Scientist: The target is the bacterial plasmid maintenance system killer protein: MIKNIVGKITKDIAGKGTSKKFPKKLNDRAIFILMALSDVNDFKDLKKICEPPSLKIHKLKGSMKDYWSITIQKPWCIIFKYHRGDFIDVEIGDYHD

The starting nanobody, numbered sequentially along its chain, is: QVQLVESGGGLVQAGGSLRLSCAASGITFSNYDMGWYRQAPGKERELVAGISAGGLARYYADSVKGRFTISRDNAKNTVYLQMNSLKPEDTAVYYCAAIRLGRDAVWYWGQGTQVTVSS

Folding the sequences together gives this model.
């Protein structure tokens, strides 16, 4: 389950379905990824609902080593921590990988 | 071949109710997120309601919150939109969508059903 969301972009998309700081063409994809996370009991099940070979989910490094990232469309990602079925600090951001 | 067939549209007076249905074939329905979109003349198609593949999460546009309810029956490969307290502003063609997430999200679309709300 999503335990909490972080940041204005994330709150606007989850609540209103749009945000001034986020590309309108990506609104629906972001909404559906957030819903998919809410459905997942085990984070590995995300790969079942995203067809290979293009699943872009990976663990972050350095100061963000506790976080995972799902690509919406470069440079936009959803990041989160995962503990025992819960997604924590779920945030949409512009991350330059 | 994927098919999404909407039904339940029609003419209704303001304050009335309609229930839309969308029957899916050619997909493993329980693996797909489902959405209802609408498009009024001269406007862009907009997401009205969404439901996750497992049915545990739902999304509603602000304009329909508290009036519309999305649900799904995976045994019948069908998604529903219950529309209550209808307003003339709800007049549009309503489209069912099935969404497969991946490298690029893939939407499958139905043909649409007309909903007309008279004042």
């Amino acid at each position: 389950m999503i335990k909490n969301i972080v940041g204005k972009i994330t709150k606007d998309i989850a609540g209103k379905g749009t945000s001034k700081k986020f590309p309108k063409k990506l609104n629906d994809r972001a909404i559906f990824i957030l819903m998919a996370l809410s459905d997942v009991n085990d984070f590995k099940d995300l790969k079942k609902i995203c067809e290979p070979p293009s699943l872009k989910i990976h663990k972050l490094k350095g100061s963000m080593k506790d976080y995972w990232s799902i690509t919406i469309q470069k440079p936009w990602c959803i990041i989160f921590k995962y503990h025992r079925g819960d997604f924590i600090d779920v945030e949409i951001g512009d991350y330059h990988d | 071949q994927v098919q999404l067939v909407e039904s339940g549209g029609g003419l209704v007076q303001a304050g009335g109710s309609l229930r839309l249905s969308c029957a899916a074939s050619g997909i493993t329905f329980s693996n797909y997120d489902m959405g209802w979109y609408r498009q009024a003349p001269g406007k862009e198609r907009e997401l009205v309601a969404g439901i996750s593949a497992g049915g545990l999460a739902r999304y509603y546009a602000d304009s329909v919150k508290g009036r519309f309810t999305i649900s799904r029956d995976n045994a019948k490969n069908t998604v529903y939109l219950q529309m209550n307290s209808l307003k003339p502003e709800d007049t549009a063609v309503y489209y069912c969508a099935a969404i497969r997430l991946g490298r690029d999200a893939v939407w499958y679309w139905g043909q649409g059903t007309q909903v007309t709300v008279s004042s």

All structures and binding changes here come from a prediction model and its score, with nothing measured in a lab.

What happens with A53K and L56R in CDR2?

Colleague: Ala53 grazes target Asp39, while Leu56 rests against it and hydrogen-bonds to it through the backbone. Predicted binding is greatly reduced, and the mutant cannot be placed reliably. Positive charges might seem to suit an aspartate, but two long side chains may crowd this loop.

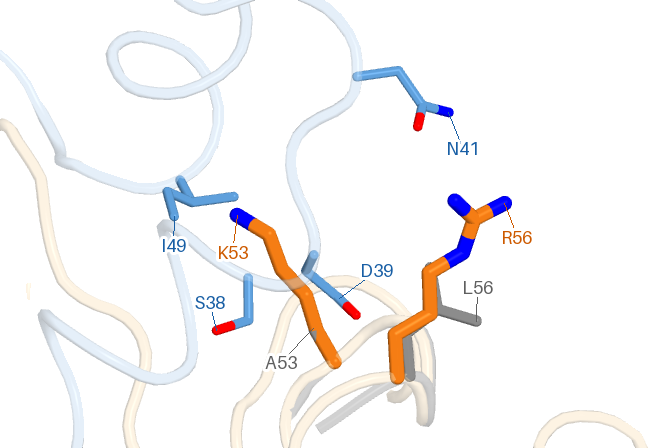
A53K and L56R overlaid on the parent's pose near target Ser38 and Asp39, with old side chains gray, new ones orange and target residues blue. The close-ups each come from a single predicted structure, whose polar contacts are dashed; only those that persist from model to model count as bonds in the text.

Scientist: How about G50I with R103L?

Colleague: Gly50 in CDR2 lies just within reach of target Met35, and the backbone of Arg103 in CDR3 bonds to target Arg29. The pair is computed to be highly unfavorable. No dependable pose emerges; perhaps isoleucine needs more room than the glycine site offers.

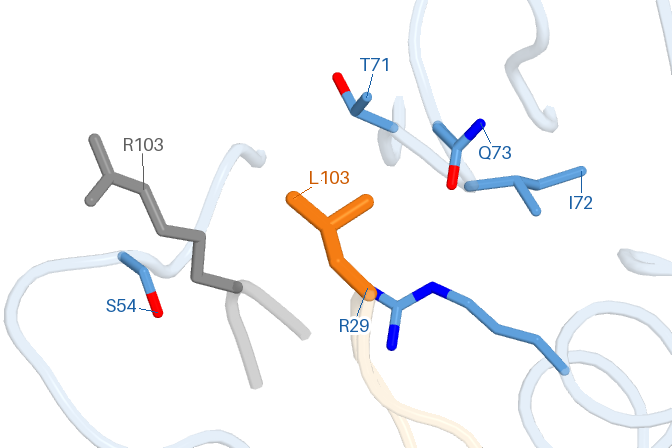
R103L overlaid on the parent's pose near target Arg29, Ser54 and Gln73.

Scientist: And D33S with G35F in CDR1?

Colleague: Asp33 sits against target Phe32, which Gly35 only brushes. This mutant is far inferior by the score. Its placement is uncertain, but a new ring could take up space that the target's Phe32 needs.

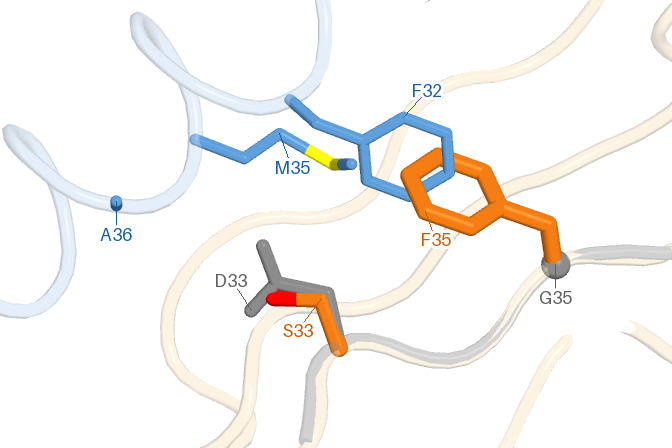
D33S and G35F overlaid on the parent's pose near target Phe32 and Met35.

Scientist: What do R100S and G102D do in CDR3?

Colleague: Arg100 forms a salt bridge with target Glu51, and the Gly102 backbone bonds to target Arg29. The edits are predicted to impair binding. Ser100 has no stable contact, Asp102 meets target Ser54, and binder Arg103 loses its bond to Arg29 and nears the like-charged target Lys56. Losing those polar links is a likely cost.

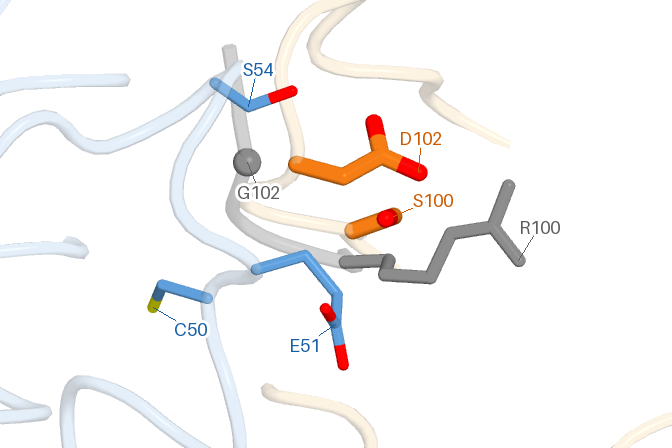
R100S and G102D with target Cys50, Glu51 and Ser54.

Scientist: Suppose CDR2 takes S52N and R58F.

Colleague: Ser52 touches target Met35 and hydrogen-bonds to target Asp39; Arg58 hardly reaches Met35. Predicted binding is reduced. Asn52 keeps the Asp39 bond but leaves Met35, and Phe58 stays peripheral. Binder Tyr59 gains contacts, yet the backbones of binder Gly54 and Leu56 release Asp39, suggesting that the loop's fit around it is disturbed.

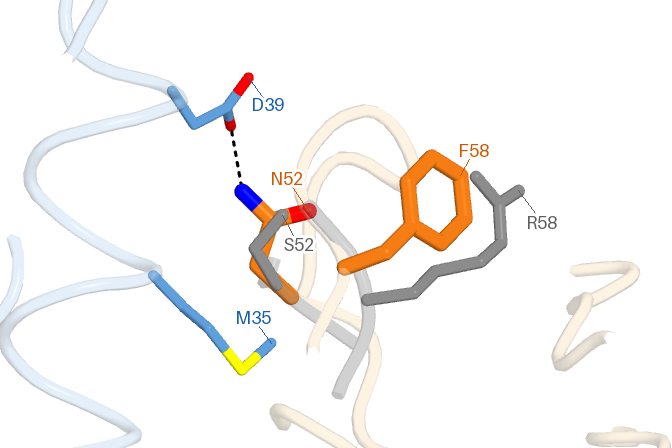
S52N and R58F with target Met35 and Asp39.

Scientist: What about G102K and D104N?

Colleague: Gly102 has its backbone bond to target Arg29, which Asp104 just skims. The combination is computed to be strongly unfavorable, leaving no trustworthy pose. Lysine might strain a turn that favors glycine, or repel Arg29.

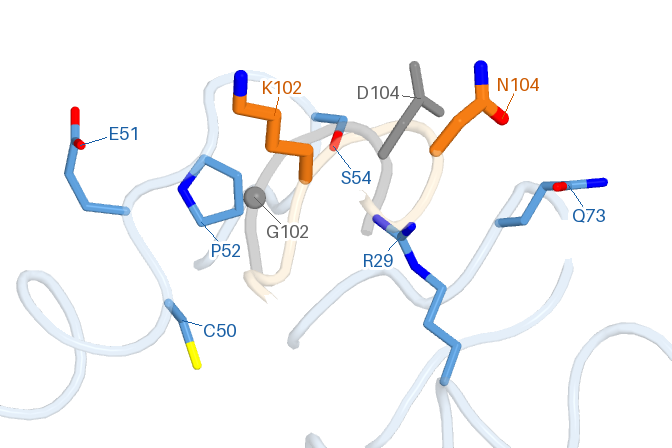
G102K and D104N near target Arg29, Glu51 and Ser54.

Scientist: How does Y59D fare with R103F?

Colleague: Tyr59 in CDR2 lies against target Gly17 and Ile31, and the Arg103 backbone holds target Arg29. Predicted binding is sharply reduced, and the arrangement is unresolved. Replacing a ring with a charge beside nonpolar Ile31 is plausibly costly, although the phenylalanine may contribute.

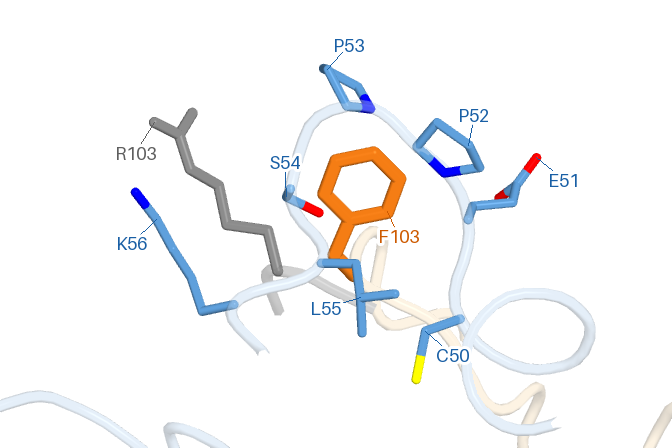
R103F overlaid on the parent's pose near target Pro53, Ser54 and Lys56.

Scientist: And L56N with D104Y?

Colleague: Leu56 offers target Asp39 a backbone bond and a nonpolar side chain, while Asp104 has only a slight contact with target Arg29. The mutant is predicted to improve binding, so it becomes the parent sequence. Asn56 keeps the backbone bond and adds one from its side chain, and Tyr104 settles against target Pro53. The binder's Ala53 backbone also bonds to Asp39, and its Tyr32 to target Glu51, though its Asp33 now sits near Asp39's like charge. An amide probably suits the carboxylate better than leucine does, but either edit could drive the gain.

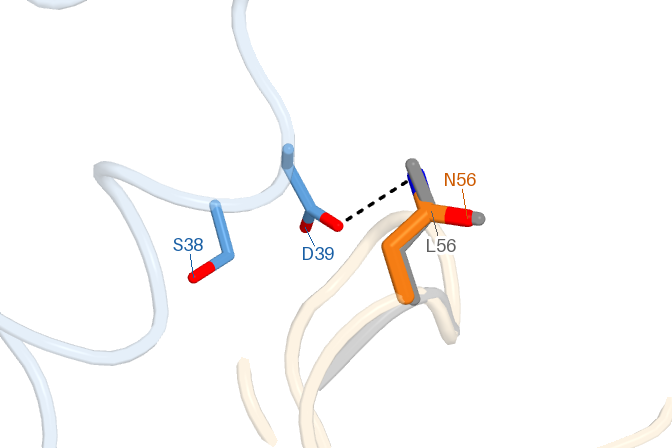
L56N with target Ser38 and Asp39.

Scientist: What comes of Y32R and R58V?

Colleague: Tyr32 in CDR1 has that hydrogen bond to target Glu51, and Arg58 is at the fringe of target Met35. Predicted binding is essentially unchanged, so the parent sequence stays. Arg32 makes a salt bridge to Glu51 and Val58 remains marginal. One polar link seems to substitute for another.

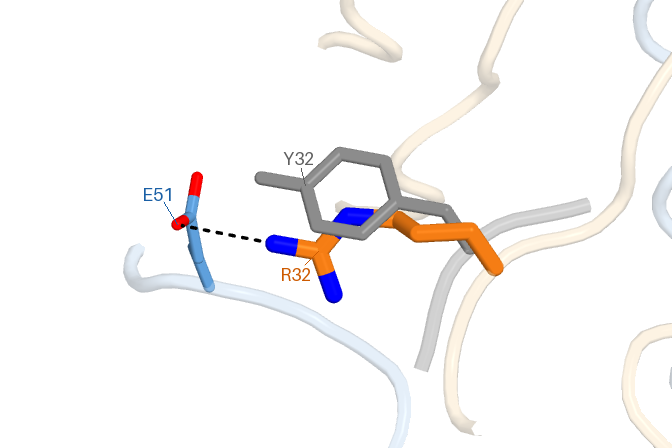
Y32R with target Glu51.

Scientist: Consider G50F with R100K.

Colleague: Gly50 lightly contacts target Phe32 and Met35; Arg100 pairs with target Glu51. The result is far inferior by the score, with no reliable placement. Lysine preserves the charge, so suspicion falls on bulk at position 50, as with isoleucine, though neither substitution appears alone.

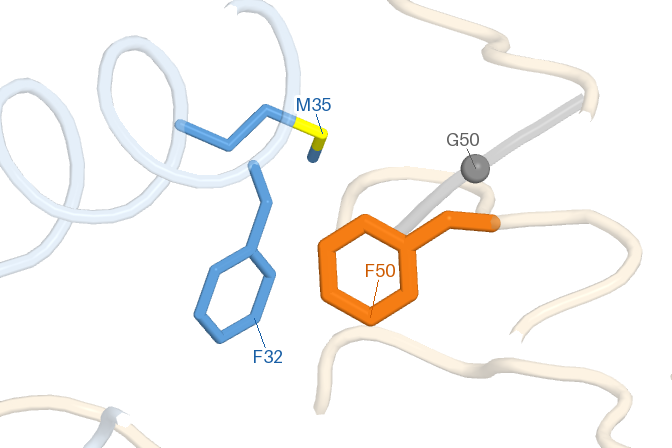
G50F with target Phe32 and Met35.

Scientist: What about G102N and Y104F?

Colleague: The Gly102 backbone bonds to target Arg29, and Tyr104 leans on target Pro53. These edits are computed to be unfavorable. Asn102 loses the bond and only grazes target Pro53 and Leu55, while Phe104 leaves Pro53 and scarcely meets Arg29. Every replacement of Gly102 so far accompanies a decline, hinting that the loop needs its flexibility.

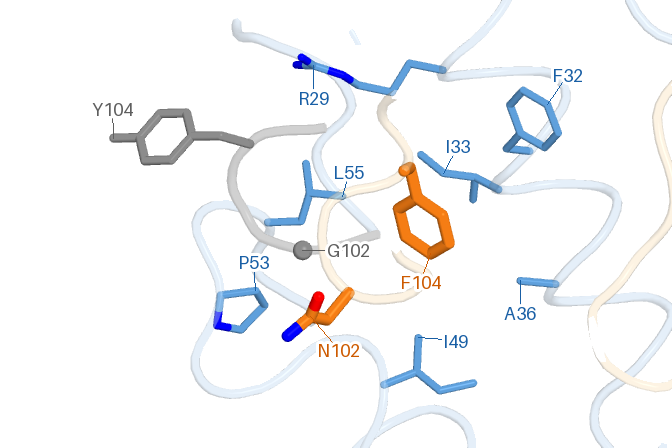
G102N and Y104F near target Arg29, Pro53 and Leu55.

Scientist: And R100T with L101F?

Colleague: Both old residues engage target Glu51, Arg100 by its salt bridge and Leu101 backbone to backbone. The mutant is predicted to impair binding severely. With no credible pose, the lost charge and the larger ring are both possible causes.

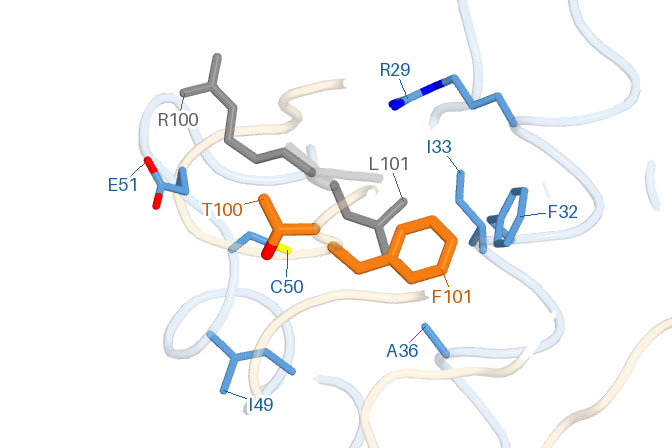
R100T and L101F overlaid on the parent's pose near target Phe32, Ile33 and Glu51.

Scientist: How do G54I and A57V behave in CDR2?

Colleague: The Gly54 backbone bonds to target Asp39, and Ala57 rests on target Met35. Predicted binding is greatly reduced. Ile54 retains the bond and presses against Asp39, and Val57 reaches target Met35, Ser38 and Asp39. However, binder Ser52 leaves Met35 and binder Tyr32 releases target Glu51. The branched side chains may wedge the binder out of position despite their added contacts.

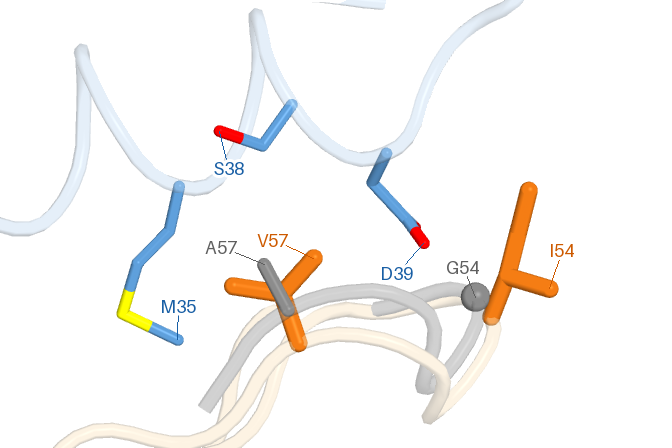
G54I and A57V with target Met35, Ser38 and Asp39.

Scientist: What happens with A57G and Y59W?

Colleague: Ala57 contacts target Met35, and Tyr59 covers target Gly17 and Ile31. This mutant is superior by the score and becomes the parent sequence. Gly57 makes only light contact. Trp59 spreads over target Ala14, Gly17, Ile31 and Met35, and hydrogen-bonds to the backbone at target Ile13 and Ala14. Binder Tyr32 and Arg100 lose contacts with target Glu51. Tryptophan's broad ring and NH donor appear to suit this patch, and glycine may make room, but their shares cannot be separated.

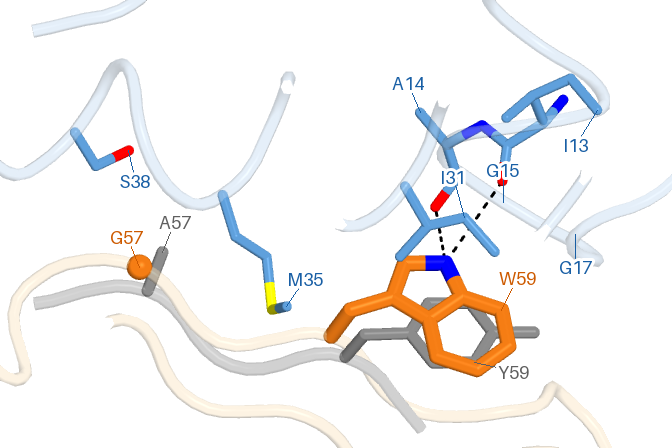
A57G and Y59W with target Ile13, Ala14, Ile31 and Met35.

Scientist: And D33P with W107D?

Colleague: Asp33 now sits near the like-charged target Asp39, and Trp107 in CDR3 has no lasting target contact in this parent sequence. Predicted binding is improved, and both edits are carried forward. Pro33 lies against target Phe32. Binder Leu101 gains contacts with target Phe32 and Ile33 and a backbone bond to target Arg29, while binder Tyr104 leaves Phe32 and Ile33. Trading repulsion for nonpolar contact is a plausible explanation. Asp107 stays off the target, so the contacts reveal no role for it.

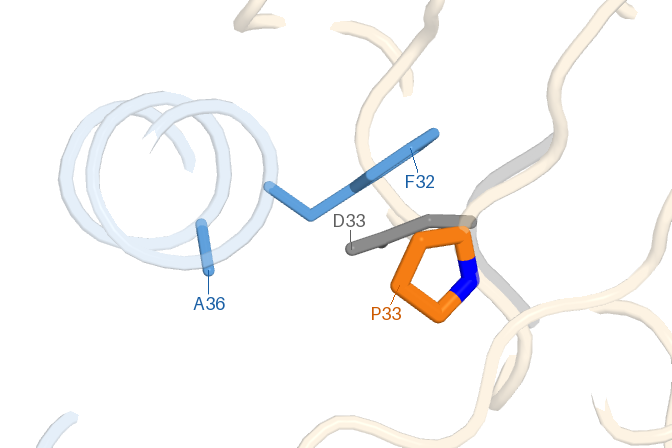
D33P with target Phe32 and Ala36.

Scientist: What do G55D and R103H do?

Colleague: Gly55 in CDR2 just brushes target Asp39, and the Arg103 backbone bonds to target Arg29. Predicted binding is about the same, and the parent sequence is retained. Asp55 remains marginal and His103 keeps the bond, which needs no arginine side chain.

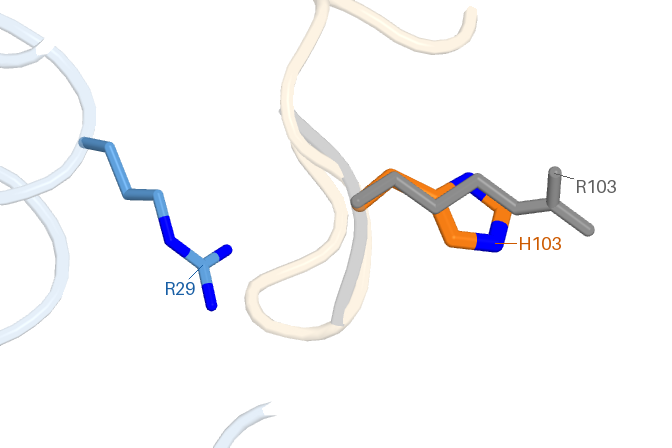
R103H with target Arg29.

Scientist: How about A53H and G57I?

Colleague: The Ala53 backbone bonds to target Asp39, and Gly57 skims target Met35, Ser38 and Asp39. The pair is computed to be unfavorable. His53 bonds to Asp39's backbone instead and touches target Ile49, while Ile57 presses on the residues glycine skimmed. CDR1 gains contacts, but binder Trp59 loses its bond to target Ile13 and binder Asn56 leaves Ser38. Added bulk again seems to displace CDR2.

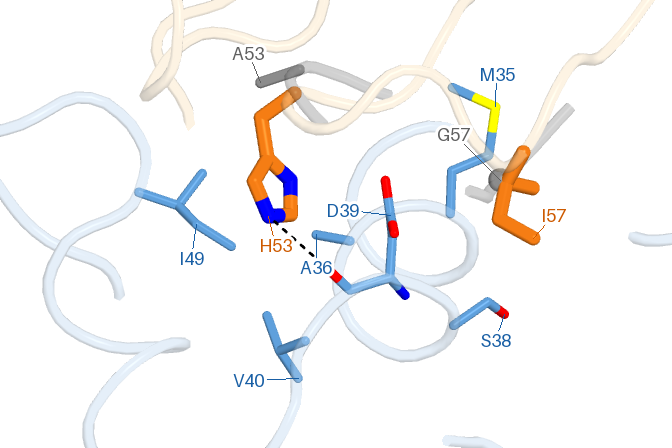
A53H and G57I with target Met35, Ser38, Asp39 and Ile49.

Scientist: And G35L with R103V?

Colleague: Gly35 lies at the edge of target Phe32, and Arg103 has its backbone bond to target Arg29. The mutant is inferior by the score. Val103 keeps that bond, Leu35 meets Phe32, and binder Tyr104 gains contacts. Yet binder Pro33 and Leu47 lose Phe32, and binder Leu101 loses its Arg29 bond. Leucine probably displaces better contacts, though valine may share the blame.

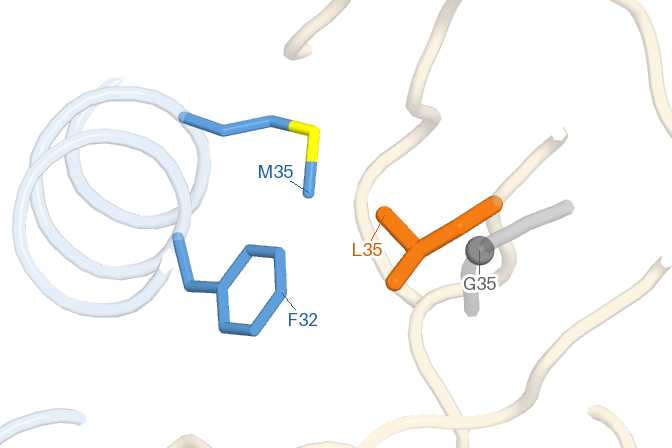
G35L with target Phe32 and Met35.

Scientist: Which design is best overall?

Colleague: The one carrying D33P, L56N, A57G, Y59W, D104Y and W107D. It is far superior to the start by the score, with a confidently predicted interface: QVQLVESGGGLVQAGGSLRLSCAASGITFSNYPMGWYRQAPGKERELVAGISAGGNGRWYADSVKGRFTISRDNAKNTVYLQMNSLKPEDTAVYYCAAIRLGRYAVDYWGQGTQVTVSS

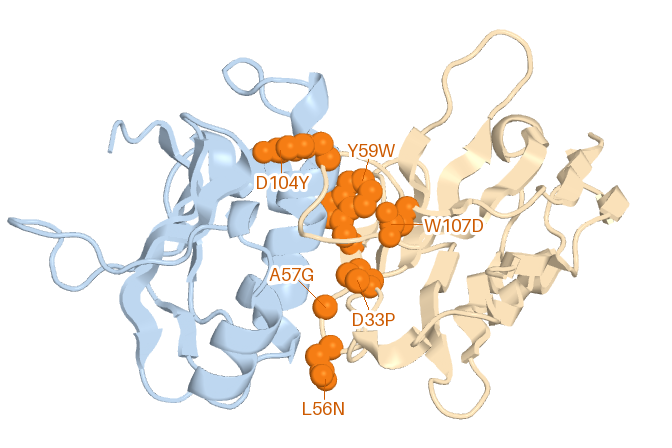
The final complex, with the target pale blue, the binder pale orange and side chains that differ from the start as orange spheres.

Scientist: So what does this target want from a binder?

Colleague: The predictions favor close coverage of its helix from Asp28 to Asp39. Target Phe32 takes nonpolar contacts from binder Pro33, Leu47, Ile99 and Leu101. Target Asp39 takes hydrogen bonds from the small polar Ser52 and Asn56 and the backbone at binder positions 53, 54 and 56. A large aromatic donor, binder Trp59, suits the patch spanning target Ile13, Ala14, Ile31 and Met35. Binder Tyr37 bonds to target Asp28, while the backbones of binder Leu101 and Arg103 hold target Arg29, with binder Tyr104 alongside.

They disfavor bulk at binder positions 35, 50, 53, 54 and 57, replacing Gly102 or Arg100, and acid at 59. Position 103 tolerates histidine, but mutants with nonpolar residues there all decline. Because the edits come in pairs, each single-position preference remains an inference.